# Reshaping a nanobody's interface with an AraC/XylS-type protein

The target was an HTH AraC/XylS-type domain-containing protein from Duffyella gerundensis, shown here possibly as a single domain: MNRQTQIVKALQTWIEANLHHTLSVNDVAEKSGYSIWHIQRLFRQVTHKGVGEYIRERRLINAATALLTSNASVLSVALQYGYESQHAFTRSFRNYFSQPPGSWRRSGCCTATPLFSVIDPSSG

The starting binder was a 114-residue nanobody: QVQLVESGGGLVQAEGSLRLSCLVSGDVFNILFLGWYRQAPGKQREFVARIFINGNTRYADSVRGRFTISKDNSKKTLYLQMGSLQPEDTAVYYCRLVSRDDYWGQGTQVTVSS

The two are predicted to dock like this:
């Protein structure tokens, strides 16, 4: 694994641990010691998306998982993953998952193995 | 361990059709969605289509109406039916599976000649 990939993987781990905070491209650049332009380039080479898009995707994926594996309210999940309001979260979630968070929870919750595998009971 | 293996790529004339397949081996828990992405030479990898755990689908604007994503649960296979192919669809096509972890296939080349 080359140095650029190692740097991006370390930043991905740090980003994952910090999704519950305000987290900007500038924060990632500052953490890395690279300019915003350089860190954006590194992320695109390794992750195929810019830092901001990467953060948004990680927040939405974690939120989608939480909606399926917990009883937390939609508002609580939105705030947990750095959205300022349920409305902002719902708009972003709908754009990414093509349905609102409540619908996602209801349809995904009742499906034992909708695609290829059993949902892991130990994570619920 | 989880592996994604794409197949079905090749050379096709413009306006032609191809069907890509992605076989998922191994057990994956808490699947959120599967999808197809593509990367043309010198370009960034881009989203093409995804199918969510509940069966809903989403397409990139550039392929809507021409491509159809589908799955066969019994065969653990994801498909991309590509129609009305154009030279700009030429790319390596990658299968992606997203759970808590992110899995990618090795890619399959699609080349559309004029």
């Amino acid at each position: 694994m080359n140095r650029q990939t190692q740097i991006v993987k370390a930043l991905q781990t740090w980003i994952e641990a910090n999704l519950h905070h305000t987290l900007s491209v500038n924060d990632v650049a500052e953490k890395s010691g690279y300019s915003i332009w350089h860190i954006q380039r590194l992320f695109r080479q390794v992750t195929h998306k810019g830092v901001g898009e990467y953060i948004r995707e990680r927040r939405l994926i974690n939120a989608a998982t939480a909606l399926l594996t917990s009883n937390a309210s939609v508002l609580s999940v939105a705030l947990q993953y750095g959205y300022e309001s349920q409305h902002a979260f719902t708009r972003s979630f709908r754009n990414y998952f093509s349905q609102p968070p409540g619908s996602w929870r209801r349809s995904g919750c009742c499906t034992a193995t909708p695609l290829f595998s059993v949902i892991d009971p130990s994570s619920g | 361990q989880v592996q994604l293996v794409e197949s079905g790529g090749g050379l096709v004339q413009a306006e032609g059709s191809l069907r890509l397949s992605c076989l998922v081996s191994g057990d994956v828990f808490n699947i959120l969605f599967l999808g197809w992405y593509r990367q043309a030479p010198g370009k960034q990898r881009e989203f093409v289509a995804r199918i969510f755990i509940n069966g809903n689908t989403r397409y990139a604007d550039s392929v809507r109406g021409r491509f159809t994503i589908s799955k066969d649960n019994s065969k653990k296979t994801l498909y991309l039916q590509m129609g009305s192919l154009q030279p700009e669809d030429t790319a390596v096509y990658y299968c992606r599976l997203v759970s808590r972890d992110d899995y990618w296939g090795q890619g399959t080349q699609v080349t559309v000649s004029s």

The site spanned helical target residues, including Glu57, Ile61, Tyr96, Phe97 and Trp104, and loop residues such as Gln99 and Phe116. The nanobody reached it with its three binding loops, CDR1, CDR2 and CDR3, and parts of its framework. Numbering runs sequentially along each chain, without an antibody numbering scheme.

Every structure and every effect on binding described here was computed, not measured. Each mutant was built from, and compared with, the best design up to that point, called the working design.

## The loops facing target Tyr96, Phe97 and Trp104

Swapped together into the starting binder, phenylalanine 52 to tyrosine and isoleucine 53 to phenylalanine boosted predicted binding. Both positions lay in CDR2. Tyr52 kept the old ring's contacts with target Phe97 and Trp104 and added a hydrogen bond to the backbone of target Tyr96. Where Ile53 had rested only against target Trp104, the larger Phe53 also reached Leu68, Ser107, Gly108 and Thr111. The new bond, the broader packing or both may have helped. This mutant became the working design.

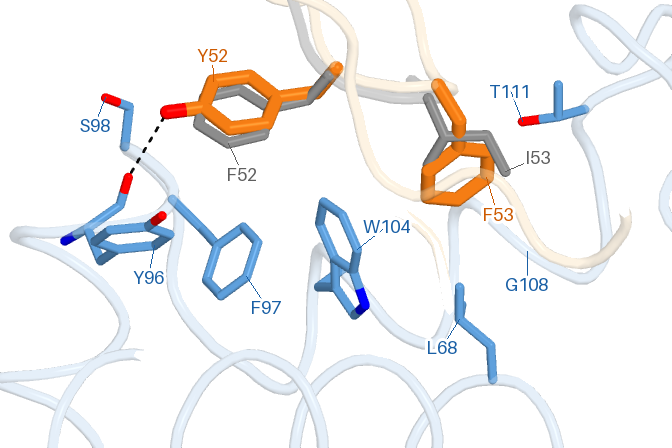
Binder phenylalanine 52 to tyrosine and isoleucine 53 to phenylalanine near target Leu68, Tyr96, Phe97 and Trp104, with old side chains gray, new ones orange and target residues blue. Each close-up shows one of several predicted models, with close polar atoms joined by dashes; a bond that most other predictions lack is treated as absent in the text.

When phenylalanine 33 to valine was introduced into CDR1, predicted binding declined steeply. Phe33 had lain against target Tyr96 and Phe97, and the mutant could not be placed reliably on the target. Valine was probably too short to replace a ring nestled against two other rings.

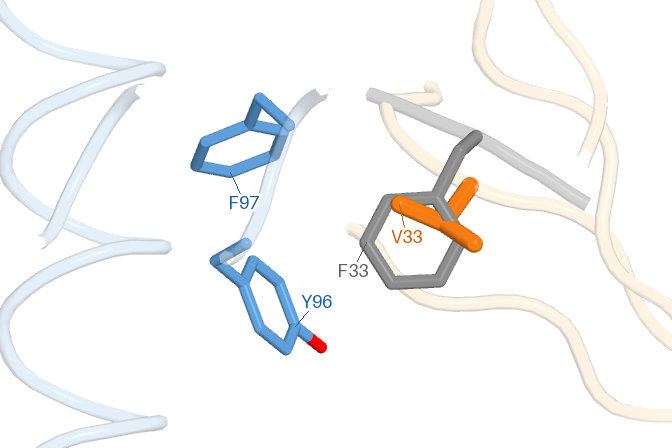
Binder phenylalanine 33 to valine beside target Tyr96 and Phe97.

Asparagine 54 to serine, within CDR2, disfavored binding in the prediction. Asn54 had formed hydrogen bonds with target Gln99 and Ser107, whereas the shorter serine only grazed them. Elsewhere, binder Leu32 gained contact with target Ala64, and binder Val24 lost target Phe116. The site seemed to need the reach of the amide as well as its polarity.

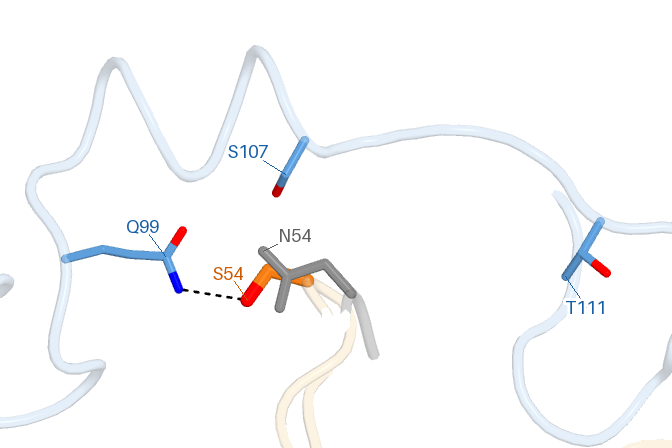
Binder asparagine 54 to serine with target Gln99, Ser107 and Thr111.

With asparagine 56 changed to serine and arginine 96 to glycine, predicted binding went down sharply. No dependable bound arrangement emerged. Asn56, in CDR2, had only brushed target Gln99, but Arg96, in CDR3, had formed a salt bridge with target Glu57, despite the like charge of target Lys49 nearby. Losing that bridge was the likelier cause, although the paired changes could not be separated.

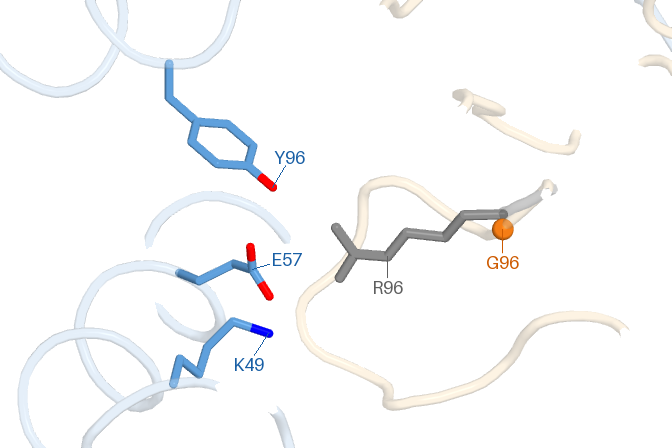
Binder arginine 96 to glycine, overlaid on the working design's pose, near target Lys49, Glu57 and Tyr96.

Placed in the working design, phenylalanine 33 to isoleucine severely impaired modelled binding. The position of the nanobody again became uncertain. Isoleucine is larger than valine and strongly hydrophobic, so its similar result suggested that target Tyr96 and Phe97 preferred the flat face of phenylalanine to a branched side chain.

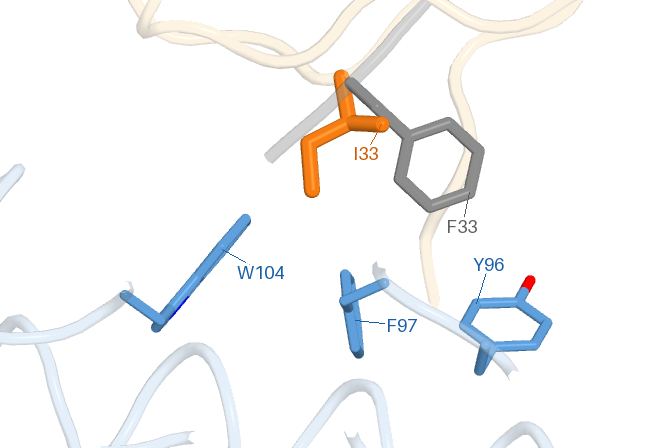
Binder phenylalanine 33 to isoleucine, overlaid on the working design's pose, with target Tyr96, Phe97 and Trp104.

When arginine 96 to lysine was introduced alone, predicted binding fell a long way. Lysine kept the positive charge, yet the mutant yielded no trustworthy complex. Arginine reaches farther and spreads its charge over a flat group that can donate several hydrogen bonds. That geometry may have been needed to engage target Glu57 so close to target Lys49.

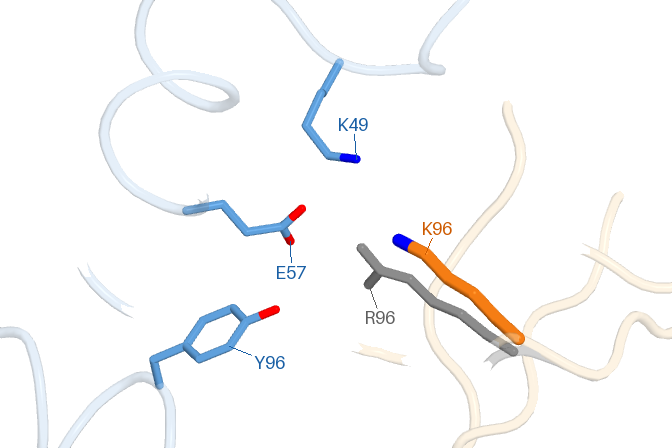
Binder arginine 96 to lysine, overlaid on the working design's pose, near target Lys49, Glu57 and Tyr96.

Asparagine 30 to serine, combined with tyrosine 52 to methionine, had a roughly neutral influence on predicted binding. Position 30, in CDR1, made only glancing contact before and after, with target Ser117 in both cases. Met52 still lay against target Phe97 and Trp104, but lacked the hydrogen bond to the Tyr96 backbone.

Other contacts rearranged. Binder Phe33 took over from Leu32 against target Ile61, binder Gln44 met target Arg44, and binder Asn56 bonded to the backbone of target Ser98, while binder Arg100 lost a backbone hydrogen bond to target Arg58. Gains may have offset losses, and the tyrosine's bond appeared dispensable in this setting. The working design kept Asn30 and Tyr52.

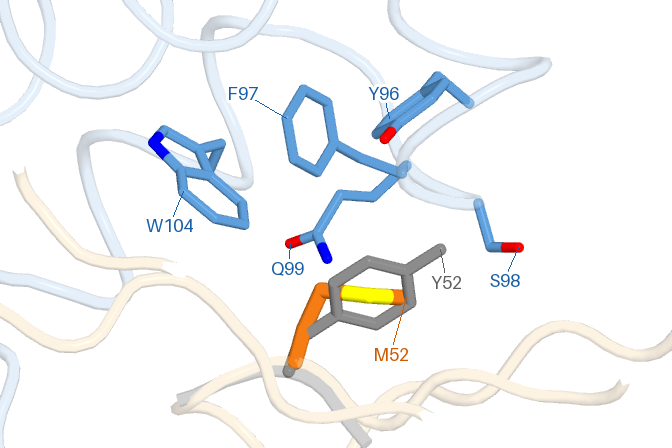
Binder tyrosine 52 to methionine among target Tyr96, Phe97, Ser98, Gln99 and Trp104.

## Target Ile61 and the backbone around Tyr96

If leucine 32 was changed to tryptophan, predicted binding dropped heavily. Leu32, in CDR1, had fitted against target Ile61 and Trp104, and the mutant had no convincing placement. The much larger indole ring probably overfilled that hydrophobic space.

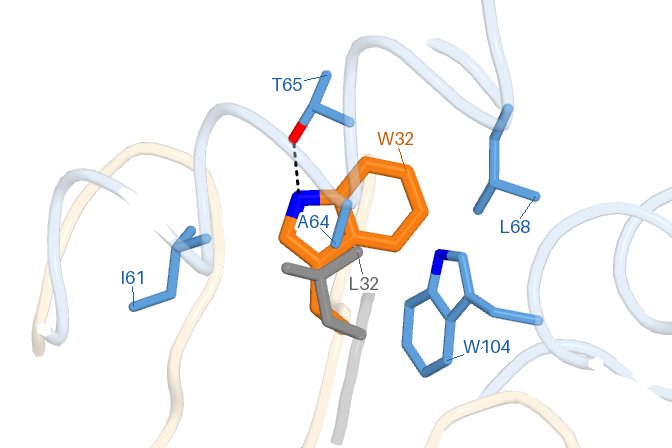
Binder leucine 32 to tryptophan among target Ile61, Ala64, Thr65, Leu68 and Trp104.

Swapped into CDR2, arginine 50 to tyrosine greatly weakened computed binding. Arg50 had formed a hydrogen bond with the backbone of target Tyr96, and the mutant's bound orientation was unresolved. Tyrosine can also donate a hydrogen bond, but its rigid ring may have been unable to deliver it to the spot that flexible arginine reached.

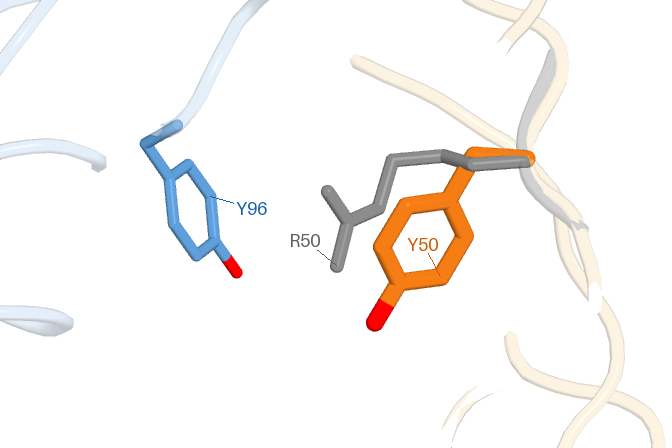
Binder arginine 50 to tyrosine, overlaid on the working design's pose, beside target Tyr96.

When the binder's arginine 58 was changed to lysine, also in CDR2, predicted binding improved. Both side chains formed a hydrogen bond with the backbone of target Asn95, so the local contact did not explain the gain. The nanobody shifted, however: framework Lys71 and Asn73 moved from target Leu115 to Phe116, and Asn73 bonded to the Phe116 backbone. The benefit may have come from this reseating. Lys58 joined the working design.

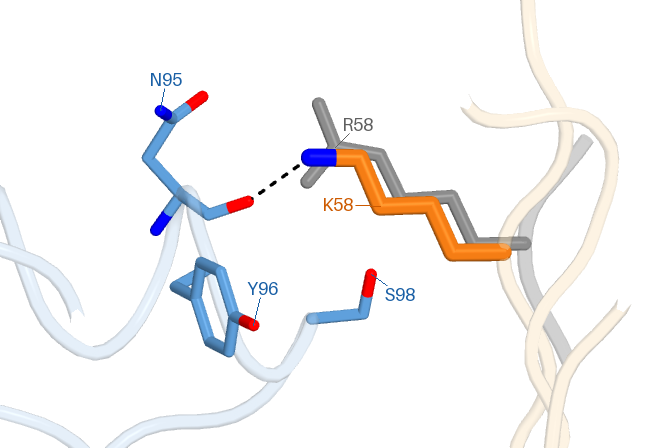
Binder arginine 58 to lysine near target Asn95, Tyr96 and Ser98.

Leucine 32 to alanine, together with phenylalanine 33 to tryptophan, strongly disfavored predicted binding. The complex could not be modelled with confidence. Alanine removed most of the side chain that had met target Ile61 and Trp104, while tryptophan enlarged the ring facing target Tyr96 and Phe97. A cavity, crowding or both could have been responsible, so this mutant did not show whether Trp33 alone would be tolerated.

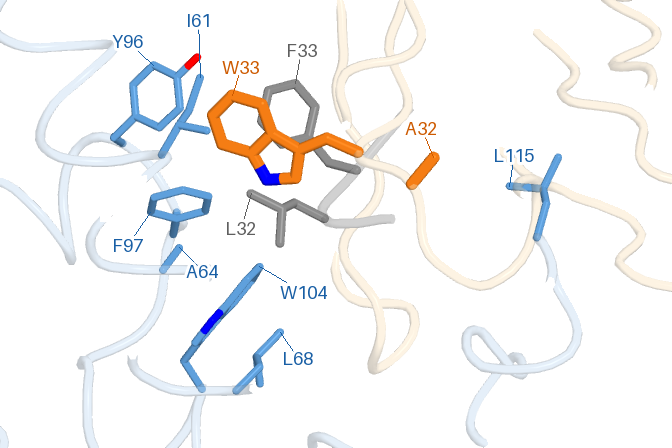
Binder leucine 32 to alanine and phenylalanine 33 to tryptophan, overlaid on the working design's pose, with target Ile61, Tyr96, Phe97 and Trp104.

With leucine 32 changed to serine, expected binding went far down. No reliable complex replaced the one in which leucine had met target Ile61 and Trp104. Small, polar serine presumably left those hydrophobic surfaces poorly covered.

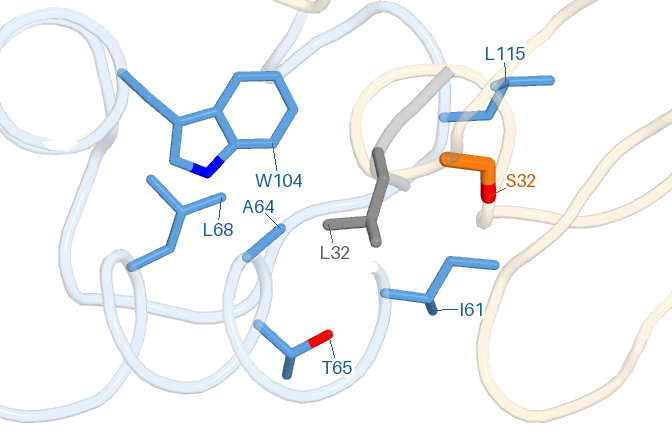
Binder leucine 32 to serine, overlaid on the working design's pose, near target Ile61, Ala64, Leu68 and Trp104.

Put into the working design, leucine 32 to lysine badly impaired predicted binding. This mutant also lacked a credible placement. Lysine has a long hydrocarbon stem, but holding its charged tip against target Ile61 and Trp104 would likely have been costly without an acidic partner.

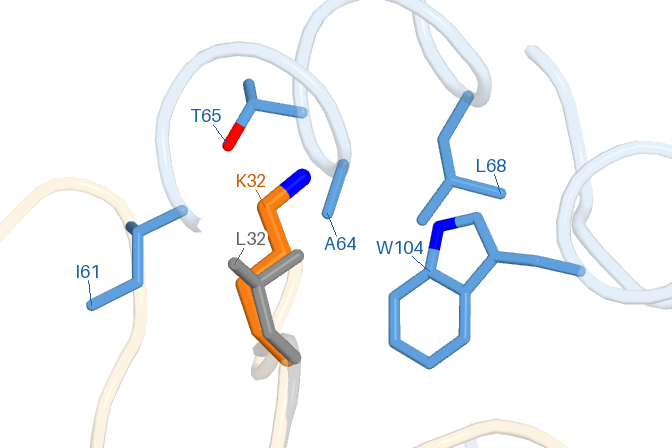
Binder leucine 32 to lysine, overlaid on the working design's pose, near target Ile61, Ala64, Thr65 and Trp104.

## The target surface from Arg58 to Leu68

When arginine 100 to isoleucine was introduced into CDR3, predicted binding improved. Arg100 had been making only faint contact with target Arg58. Ile100 formed a backbone hydrogen bond to that residue and settled against target Asn62. Binder Leu32 also picked up target Ala64, although framework Lys71 lost its packing against target Phe116 and Asn73 its hydrogen bond there.

Because the new bond used the backbone, it was not special to isoleucine. More plausibly, a compact, uncharged side chain let the loop sit better beside a positively charged target residue. Ile100 was carried forward.

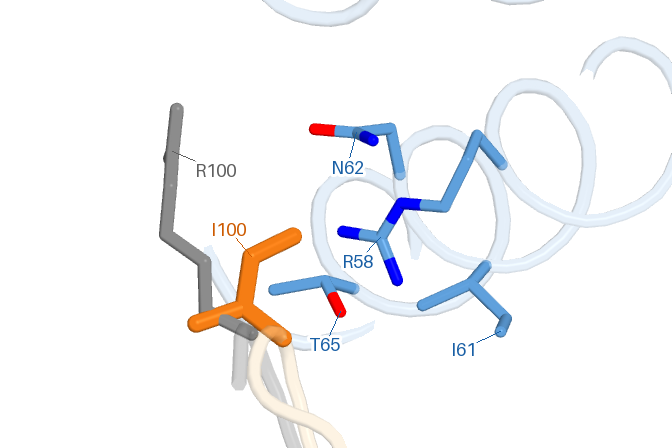
Binder arginine 100 to isoleucine with target Arg58, Ile61, Asn62 and Thr65.

Leucine 32 to threonine, within CDR1, heavily disfavored modelled binding. Leucine by then touched target Ile61, Ala64 and Trp104, and threonine left the complex ill defined. It is shorter and partly polar. Taken with the other replacements, this suggested that the space selected for both leucine's size and its hydrophobic character.

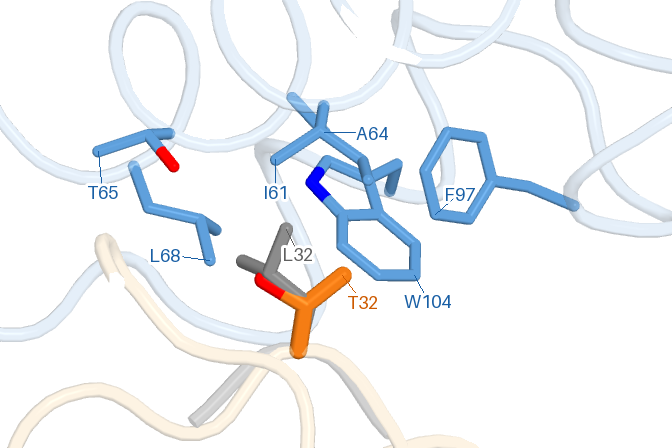
Binder leucine 32 to threonine, overlaid on the working design's pose, among target Ile61, Ala64, Leu68, Phe97 and Trp104.

If phenylalanine 53 was changed to proline, predicted binding went down. Phe53 had spread across target Leu68, Trp104, Ser107 and Gly108, and proline kept only Trp104. The neighboring binder residues suffered too: Tyr52 lost target Trp104, and Asn54 lost its hydrogen bond to target Ser107. Proline's constrained backbone may have disturbed the loop, and new contacts from framework Asn73 and Lys76 to target Phe116 evidently did not compensate.

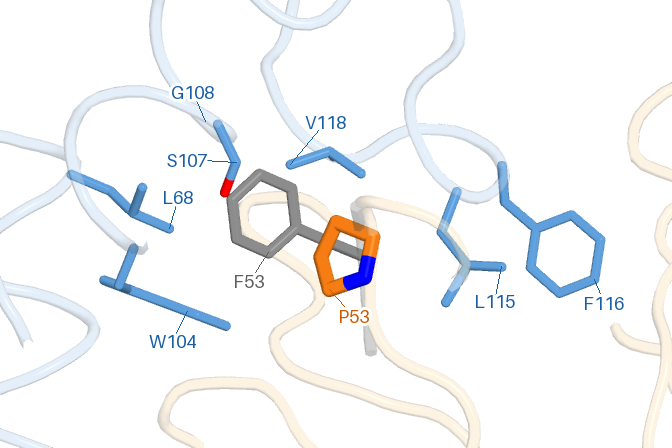
Binder phenylalanine 53 to proline with target Leu68, Trp104, Ser107 and Gly108.

Swapped into the same working design, phenylalanine 53 to serine impaired predicted binding. Serine only skimmed target Trp104 and Leu115, giving up the ring's broad contact. Since serine lacks proline's backbone constraint, lost packing was the simplest explanation for both mutants.

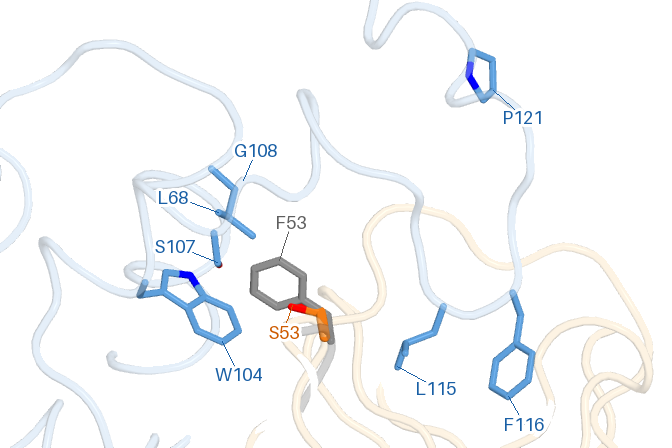
Binder phenylalanine 53 to serine near target Leu68, Trp104, Ser107, Gly108 and Leu115.

## The resulting interface

The best design carried four changes: phenylalanine 52 to tyrosine, isoleucine 53 to phenylalanine, arginine 58 to lysine and arginine 100 to isoleucine. It was predicted to bind far better than the starting nanobody, and its interface was modelled with confidence.

Its sequence was: QVQLVESGGGLVQAEGSLRLSCLVSGDVFNILFLGWYRQAPGKQREFVARIYFNGNTKYADSVRGRFTISKDNSKKTLYLQMGSLQPEDTAVYYCRLVSIDDYWGQGTQVTVSS

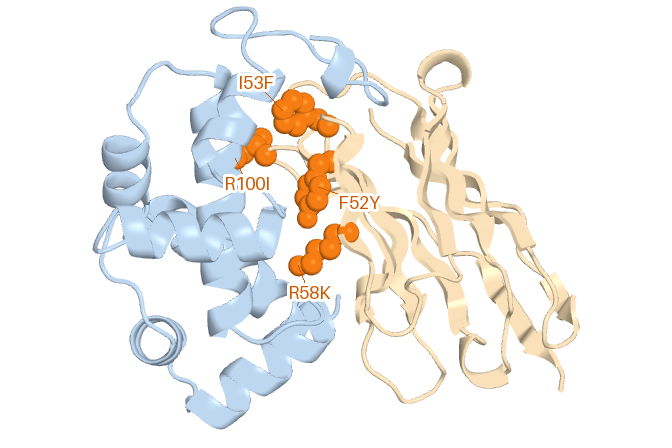
The whole final complex, with the target pale blue, the binder pale orange and the side chains that differ from the start as orange spheres.

For this target, the predictions favored a closely fitted hydrophobic center: binder Leu32 against target Ile61, Ala64 and Trp104, and binder Phe33 against target Tyr96 and Phe97. Beside it, they favored a broad ring at binder position 53, covering target Leu68 and Trp104. Position 52 appeared more permissive, with tyrosine or methionine packing against the target's aromatic residues.

Around that center, they favored polar side chains of the right reach: binder Arg96 for target Glu57, Arg50 for the target Tyr96 backbone, and Asn54 for target Gln99 and Ser107. Lysine was preferred to arginine at binder position 58, and uncharged isoleucine at position 100, next to target Arg58.

The predictions argued against bulky, small, polar or charged replacements for binder Leu32, branched aliphatic side chains at 33, tyrosine at 50, and smaller side chains at 53 or 54. They also warned against treating arginine and lysine as interchangeable, since the same change raised predicted binding at position 58 and sharply lowered it at 96.